The target was a YcgL domain-containing protein from Gammaproteobacteria.

Target sequence: MECVVYRSARKADTYLFVECAGGFSKVPAELLQHLGRLERVMDLDLAARPKLARTDSATVERHLVEDGYYLQLPPPVE

Starting nanobody, numbered sequentially along the chain: QVQLVESGGGLVQAGGSLRLSCAASGYTSSINFMGWYRQAPGKERELVAGIFFNPEVTYYADSVKGRFTISRDNAKNTVYLQMNSLKPEDTAVYYCAARLRGDPVYNYWGQGTQVTVSS

Computed backbone of the complex, before any changes:
Amino acid sequence: MECVVYRSARKADTYLFVECAGGFSKVPAELLQHLGRLERVMDLDLAARPKLARTDSATVERHLVEDGYYLQLPPPVE
Amino acid sequence: QVQLVESGGGLVQAGGSLRLSCAASGYTSSINFMGWYRQAPGKERELVAGIFFNPEVTYYADSVKGRFTISRDNAKNTVYLQMNSLKPEDTAVYYCAARLRGDPVYNYWGQGTQVTVSS
């Protein structure tokens, strides 16, 4: 599965993953408004990368299939 | 399939506070968003505050930021809206809404509860 990773300009260290084919079509408009401007960070093939910085590709893929997006919040400090 | 029951509305003077509750029942396991909308006479229904579930993210309309707080009791499938520093322009019917995972458009709605703020 190929996805695009965006970074929120408004919310520090916050990333939105969406499937390339569907884009933002399944992302609630209120969530997009909460995140503000989104900057494209990278394209990602989940099949080629089983391990990601904060999670694994299976977790991301499950959210993309079930919800249509994956929202990654900053890790808790401490 | 999903039923929503609001409570807590009423009449309050400007500057006062109210707390709204919304309990979800039925097929609740796929709910990933609950929120509060309001509709004043002659106006369109607007989202006031919402909570997305996984991960938990809260949203507030600019007109209520700093005055309203949304919270959730996961064990009871219940969300609350604490409304402080109420103004006459907050007068509206307040509706609870819920969305299921994978559907960013369709809301289940409660019956609405009237909030009236007198000057």
């Amino acid at each position: 599965m190929e996805c695009v990773v965006y970074r929120s300009a408004r919310k520090a260290d916050t990333y939105l993953f969406v499937e390339c084919a569907g884009g933002f079509s399944k992302v609630p408009a209120e969530l997009l408004q909460h995140l503000g401007r989104l900057e494209r960070v990278m394209d990602l093939d989940l099949a080629a990368r089983p391990k990601l910085a904060r999670t694994d590709s299976a977790t991301v893929e499950r959210h993309l299939v079930e919800d249509g997006y994956y929202l990654q919040l900053p890790p808790p400090v401490e | 399939q999903v039923q929503l029951v609001e409570s807590g509305g009423g009449l309050v003077q400007a500057g006062g506070s109210l707390r709204l509750s919304c309990a979800a029942s039925g097929y609740t396991s796929s709910i990933n968003f609950m929120g509060w909308y309001r509709q004043a006479p002659g106006k369109e229904r607007e989202l006031v505050a919402g909570i997305f579930f996984n991960p938990e993210v809260t949203y507030y309309a600019d007109s209520v930021k700093g005055r309203f707080t949304i919270s959730r009791d996961n064990a009871k499938n219940t969300v609350y809206l604490q409304m402080n520093s109420l103004k006459p322009e907050d007068t509206a019917v307040y509706y609870c809404a819920a969305r299921l995972r994978g559907d960013p458009v369709y809301n289940y709605w409660g019956q609405g509860t009237q909030v009236t703020v007198s000057s």

All structures and binding effects described here were computed, not measured.

## Candidate 1

Asn32Lys+Asn54Asp+Val57Ala+Gly102Ser altered all three CDRs of the starting nanobody, which had no reliable pose and thus no assignable contacts. With these mutations, predicted binding was diminished. The mutant's placement was also uncertain.

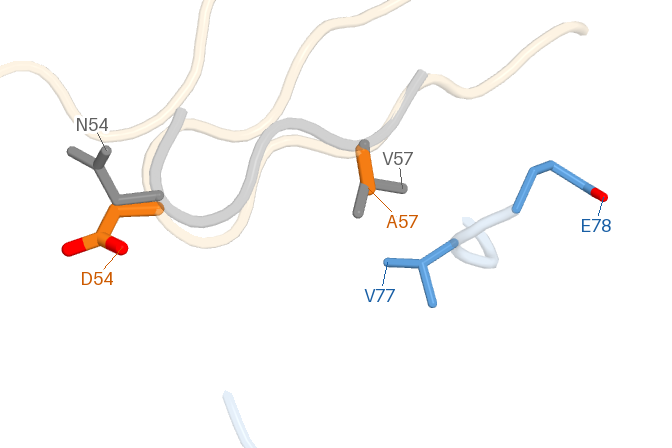
Val57Ala and Asn54Asp near target Val77 and Glu78, with the old binder overlaid on the new pose (old side chains gray, new ones orange, target residues blue). Each close-up shows one of several predicted models, with close polar atoms joined by dashes; the discussion ignores those that don't recur across predictions.

## Candidate 2

Asn54Arg+Tyr59Arg+Arg99Gly+Arg101Glu shifted positive charge from CDR3 to the CDR2 region. The mutant looked like a step backward in the predictions. No dependable interface emerged to explain why.

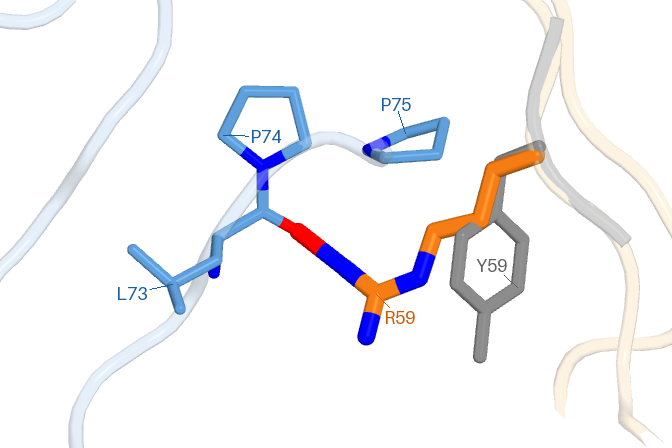
Tyr59Arg near target Leu73, Pro74 and Pro75, with the old binder overlaid on the new pose.

## Candidate 3

Phe52Met+Tyr59Asn+Arg99Gly+Pro104Leu removed two aromatic rings around CDR2, and an arginine and a proline from CDR3. This set was predicted to underperform the starting design, and its pose remained unresolved.

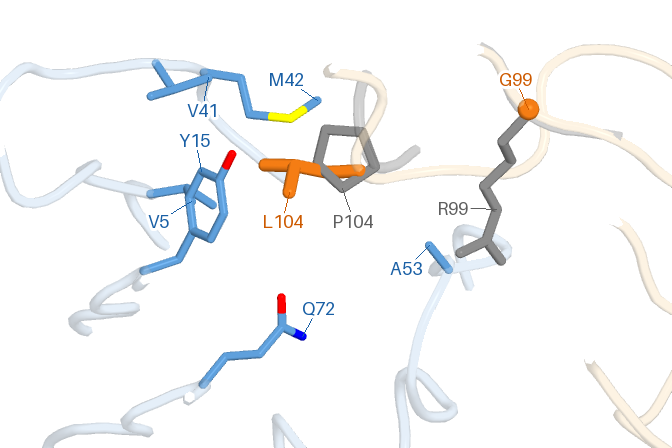
Pro104Leu and Arg99Gly among target residues including Val5, Tyr15 and Met42, with the old binder overlaid on the new pose.

## Candidate 4

Arg101His+Gly102Ile replaced a charged residue and a flexible one in CDR3. In their presence, modelled binding appeared weaker. No contacts could be assigned with confidence.

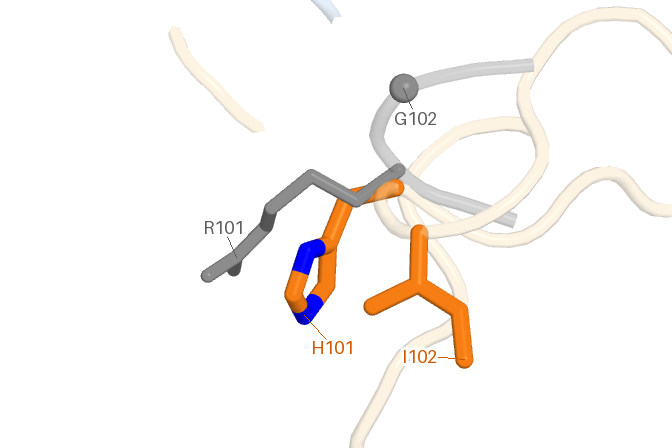
Arg101His and Gly102Ile, with the old binder overlaid on the new pose and no target residue close enough to draw.

## Candidate 5

Phe52Lys exchanged a CDR2 aromatic ring for a flexible, charged chain. Computationally, this was a setback, again without a settled pose.

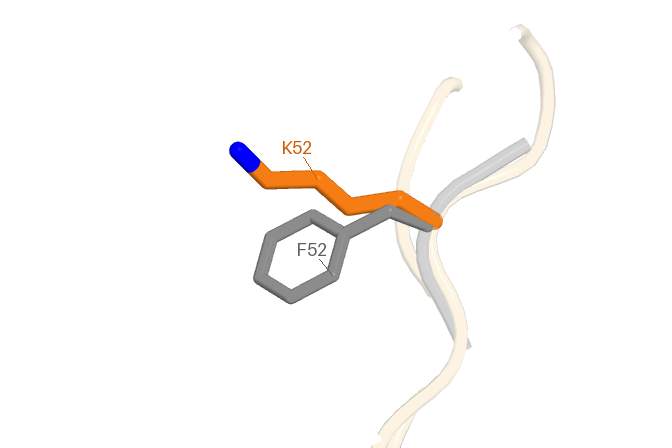
Phe52Lys, with the old binder overlaid on the new pose and no target residue in range.

## Candidate 6

Phe33Tyr added a hydroxyl to a CDR1 ring. Its predicted standing was below the starting design, and the uncertain complex offered no explanation.

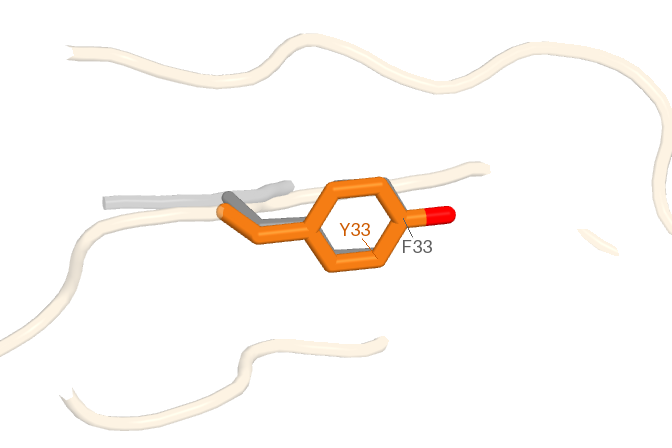
Phe33Tyr, with no target residue close enough to draw.

## Candidate 7

Phe52Ser+Arg99His put smaller side chains in CDR2 and CDR3. With this pair, predicted binding declined. The nanobody still lacked a defined site.

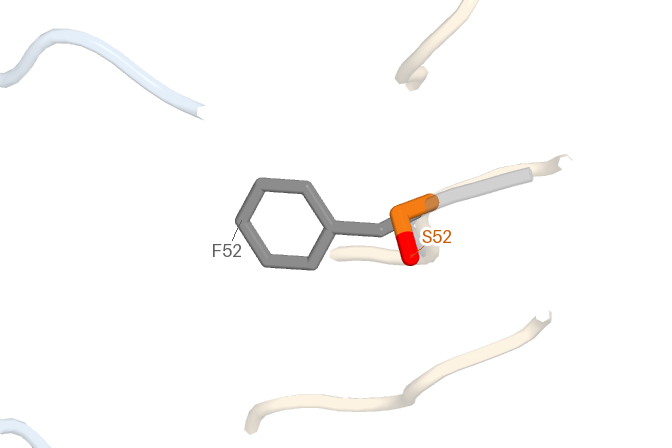
Phe52Ser, with the old binder overlaid on the new pose and no target residue in range.

## Candidate 8

Phe52Tyr+Pro55Ala+Arg101Gly+Gly102Leu changed two residues each in CDR2 and CDR3. The mutant looked less promising than the start in the calculations. Its placement was too doubtful to interpret.

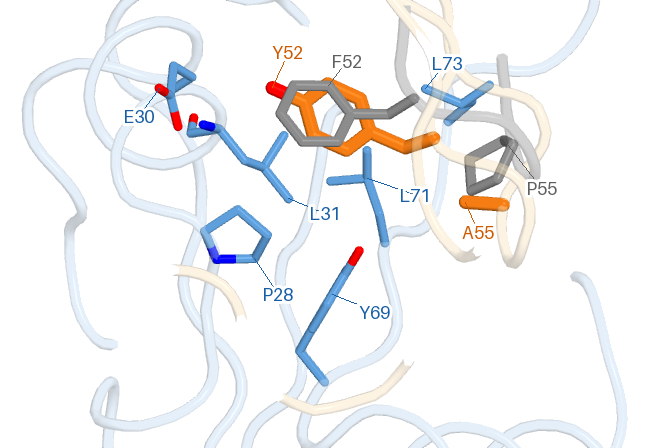
Phe52Tyr and Pro55Ala near target Pro28, Glu30, Leu31, Tyr69, Leu71 and Leu73.

## Candidate 9

Pro55Ala+Arg101Lys removed a CDR2 proline while conserving a CDR3 charge. The pair was predicted to trail the starting design and gave no trustworthy pose.

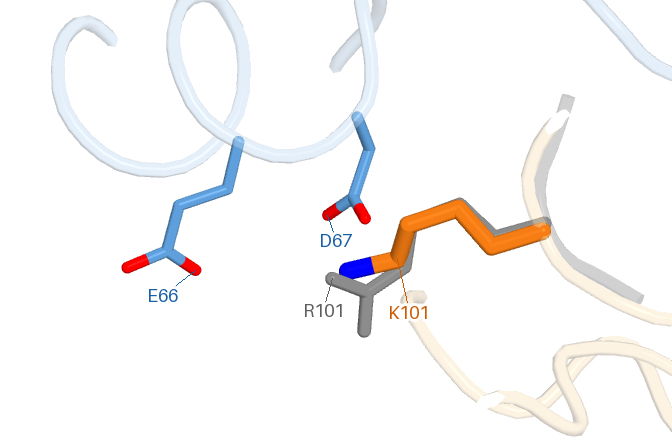
Arg101Lys near target Glu66 and Asp67, with the old binder overlaid on the new pose.

## Candidate 10

Pro55Met+Tyr59Gln replaced two rings around CDR2 with flexible chains. In their presence, expected binding was reduced, for reasons the unresolved interface could not reveal.

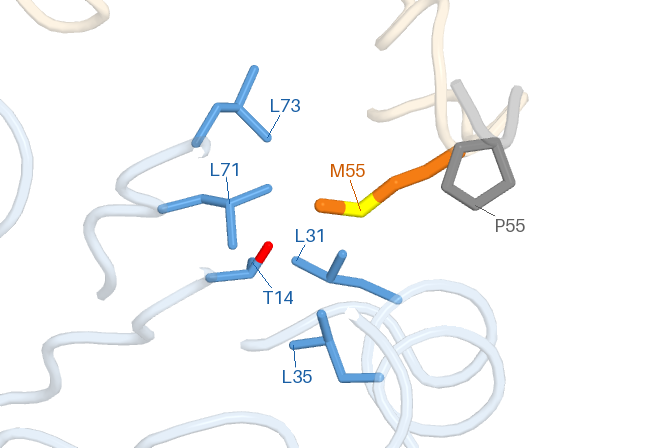
Pro55Met near target Thr14, Leu31, Leu35, Leu71 and Leu73, with the old binder overlaid on the new pose.

## Candidate 11

Gly102Arg placed a long, positively charged side chain at a CDR3 position that had none. The mutant looked like a predicted improvement and became the best design so far.

A confident pose appeared. Binder Arg102 packed against target Lys26, Glu66 and Asp67 and hydrogen-bonded to the backbone of target Leu64 and Val65, near the end of a helix. Exposed carbonyls and nearby acids suit a guanidinium group, which probably outweighed the like charge of target Lys26. Serine, isoleucine and leucine, tried here only in combinations, could not have offered the same reach and charge.

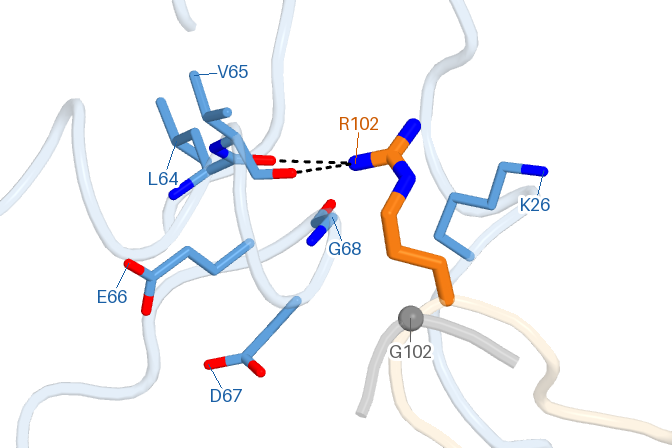
Gly102Arg with target Lys26 and Leu64 through Gly68.

## Candidate 12

Tyr59Ser+Arg99Lys was added to the Gly102Arg design. Binder Tyr59, beside CDR2, had only grazed target Glu30 and Gln33, while Arg99 in CDR3 formed a salt bridge with Glu30. The pair was predicted to outperform the best design so far and was carried forward.

Ser59 packed against target His34 and hydrogen-bonded to it. Lys99 kept the salt bridge and also contacted target Pro28. Elsewhere, binder Phe33 gained packing on target Glu30, and binder Phe52 lost its contact with Pro28. The shorter side chains may have fitted the target helix more closely, although neither mutation was isolated.

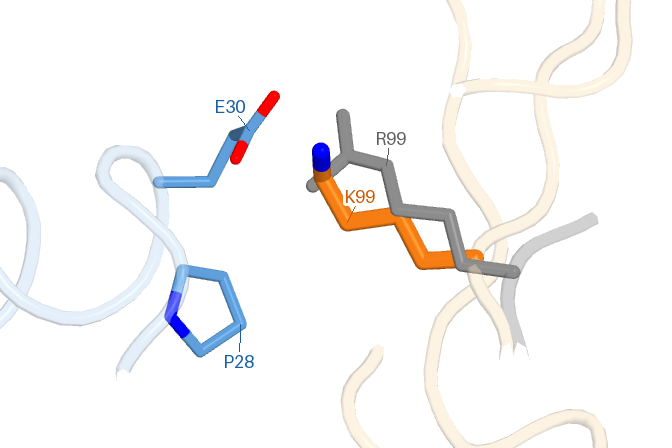
Arg99Lys with target Pro28 and Glu30.

## Candidate 13

Phe52Lys was tested in the new background, where the CDR2 ring rested on target Glu30 and Leu31. With this mutation, predicted binding was greatly diminished. The confident pose vanished. Although lysine might have paired with Glu30, the site apparently needed a broad nonpolar surface against Leu31 more than another charge.

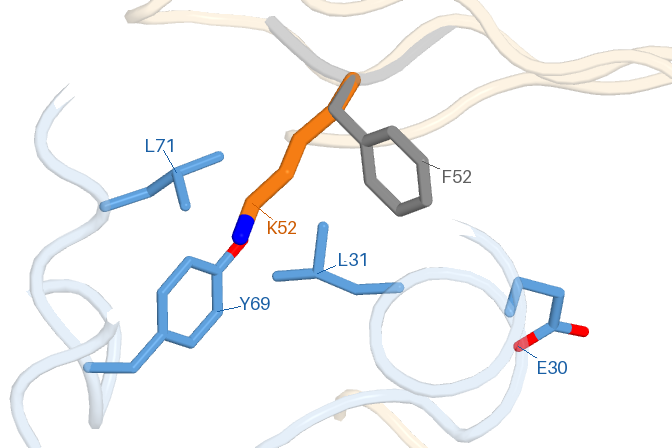
Phe52Lys overlaid on the earlier design's pose, with target Glu30, Leu31, Tyr69 and Leu71.

## Candidate 14

Pro104Leu altered a CDR3 residue that lay against the target loop of Lys26, Val27 and Pro28. The mutant looked like a large step backward in the predictions. Leucine touched the same residues, so the contacts did not explain the loss. Proline's restricted backbone may have held CDR3 in a favorable shape.

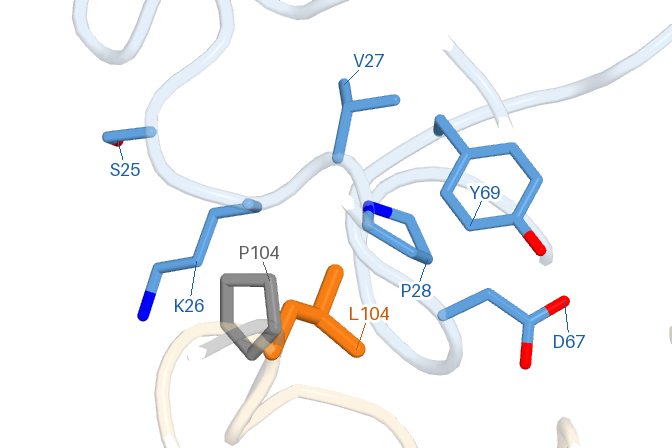
Pro104Leu with target Ser25 through Pro28, Asp67 and Tyr69.

## Candidate 15

Phe33Ile+Pro55Lys+Thr58Arg+Arg102Leu spanned the interface. Binder Phe33 had packed on target Glu30 and Pro55 on target Leu71 and Leu73, while Thr58 brushed target His34. Binder Arg102 had bonded to the target's Leu64 and Val65 backbone and packed on Lys26 and Glu66 through Gly68.

The set was predicted to fall far short of the best design so far. No reliable pose remained. Losing the arginine's hydrogen bonds and placing a charge beside two leucines were both plausible causes, but could not be separated from the other changes.

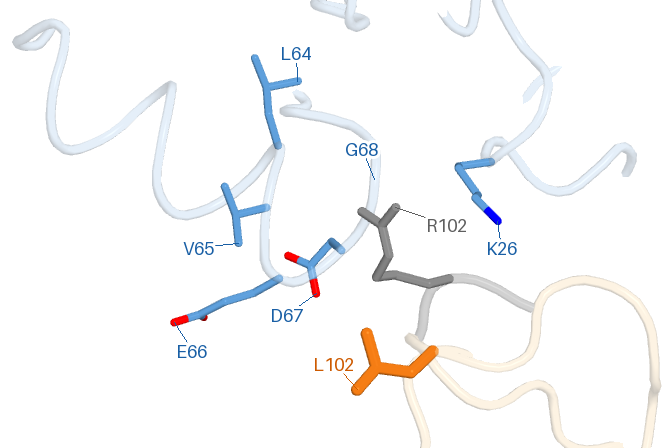
Arg102Leu overlaid on the earlier design's pose, with target Lys26 and Leu64 through Gly68.

## Candidate 16

Asn32Gln+Pro104Thr changed a CDR1 residue that scarcely reached target Tyr69 and the CDR3 proline lying on target Lys26 through Pro28. In their presence, modelled binding was weaker.

Gln32 packed on Tyr69 and hydrogen-bonded to the backbone of target Asp67. Thr104 retained the loop contacts and added a hydrogen bond to the backbone of target Ser25. These gains did not account for the decline. As with leucine, the loss of proline's rigidity may have been costly, though Gln32 could also have contributed.

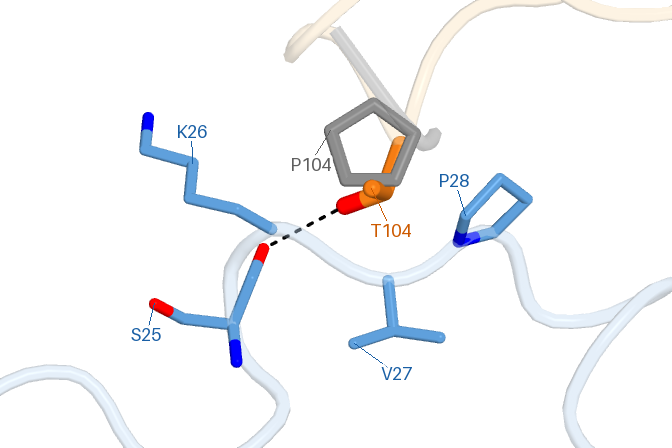
Pro104Thr with target Ser25, Lys26, Val27 and Pro28.

## Candidate 17

Phe52Val substituted a small hydrophobic side chain for the CDR2 ring on target Glu30 and Leu31. Computationally, this was a major setback.

Valine made only glancing contact with target Leu31 and Tyr69, and the interface rearranged. Binder Asn32 and the backbone of Asn54 gained hydrogen bonds to Tyr69, and binder Val57 packed on Leu31. However, binder Ser59 lost its bond to target His34, and Lys99 lost contact with target Pro28. Together with the lysine result, this suggested that the position needed the ring's size and shape as well as its hydrophobicity.

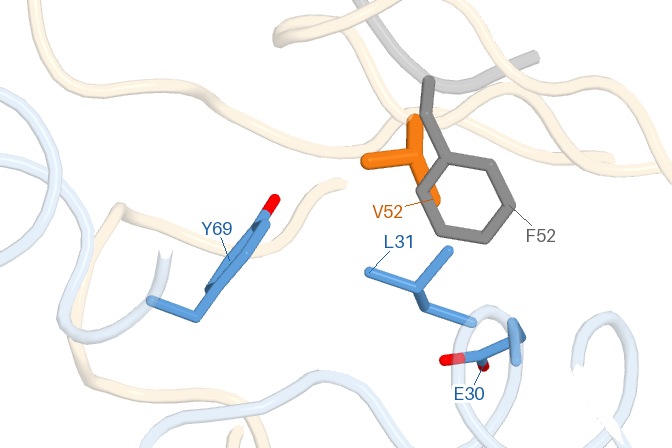
Phe52Val with target Glu30, Leu31 and Tyr69.

## Candidate 18

Phe33Tyr+Thr58Leu+Asp103Asn+Asn107Tyr changed binder residues with varied roles. Phe33 had packed on target Glu30, Thr58 had skimmed target His34, and in CDR3 Asp103 made no lasting contact while Asn107 just reached Glu30. The set was predicted to surpass the best design so far and replaced it.

Tyr107 packed on Glu30 and hydrogen-bonded to it, whereas Tyr33, Leu58 and Asn103 behaved much like their predecessors. Binder Phe52 regained contact with target Pro28 as Lys99 lost it. A tyrosine long enough to reach the carboxylate was a plausible source of the gain, as was removing a negative charge from CDR3 near an acidic surface. No mutation could be credited individually.

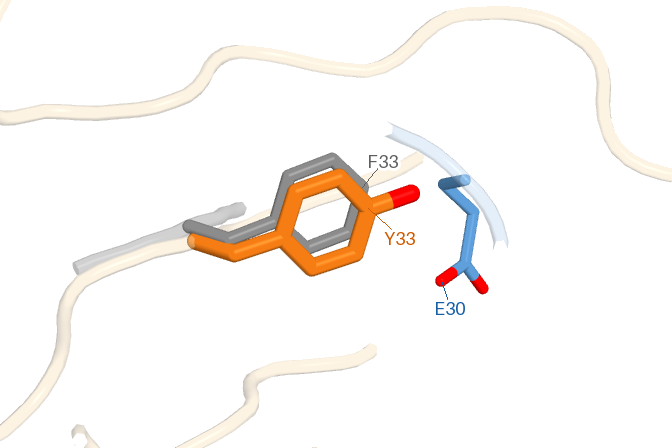
Phe33Tyr with target Glu30.

## Candidate 19

Tyr33Asp+Pro55Val replaced the CDR1 ring on target Glu30 and the CDR2 proline on target Leu71 and Leu73. With this pair, predicted binding dropped sharply, and the pose became unreliable. Aspartate may have repelled Glu30, and valine may have changed the shape of CDR2. Either or both could have been responsible.

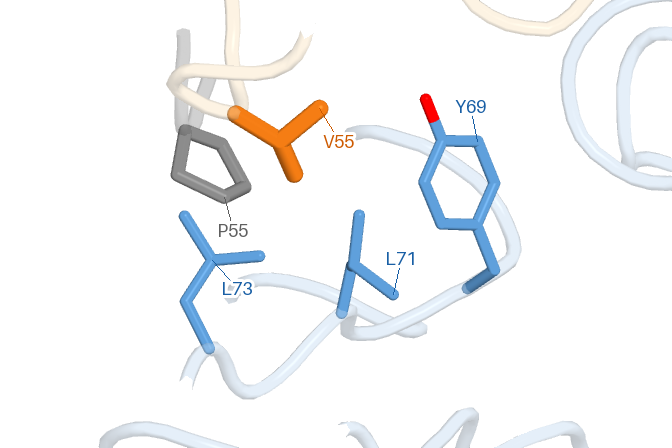
Pro55Val overlaid on the earlier design's pose, with target Tyr69, Leu71 and Leu73.

## Final design

Candidate 18 was the best overall, with a confident interface and far better predicted binding than the start. It carried Phe33Tyr+Thr58Leu+Tyr59Ser+Arg99Lys+Gly102Arg+Asp103Asn+Asn107Tyr.

Final sequence: QVQLVESGGGLVQAGGSLRLSCAASGYTSSINYMGWYRQAPGKERELVAGIFFNPEVLSYADSVKGRFTISRDNAKNTVYLQMNSLKPEDTAVYYCAAKLRRNPVYYYWGQGTQVTVSS

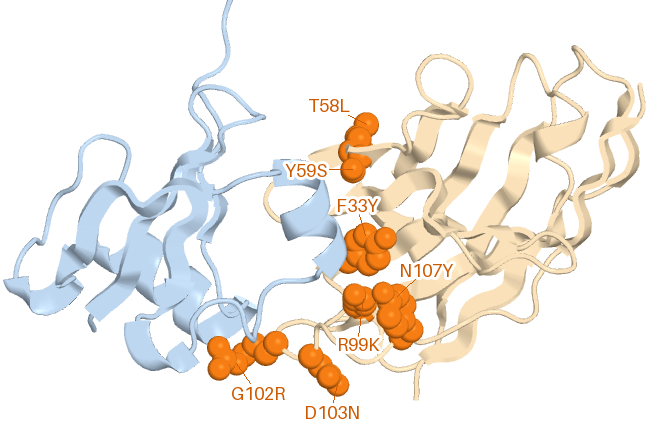
The final complex, with the target pale blue, the binder pale orange and side chains that differ from the start as orange spheres.

The predictions favored a binder that engaged two acidic regions of the target. At one, binder Arg102 reached the Leu64 and Val65 backbone, while binder Arg101 formed a salt bridge with Glu66 and packed on Asp67. At the other, target Glu30 took a salt bridge from binder Lys99, hydrogen bonds from Tyr107 and framework Tyr37, and packing from Tyr33 and framework Leu47.

Around these sites, the models favored an aromatic ring at binder position 52 against target Pro28, Glu30 and Leu31, and proline at 104 against the Lys26 to Pro28 loop. On less direct evidence, they supported a small polar residue at 59 for target His34, with binder Pro55 and Val57 covering target Leu71, Leu73 and His34.

The predictions argued against shrinking or charging Phe52 and against replacing Pro104, even when contacts were kept or added. Combinations that removed Arg102, or replaced both Pro55 and the ring at 33, also fared badly, although the individual causes remained uncertain.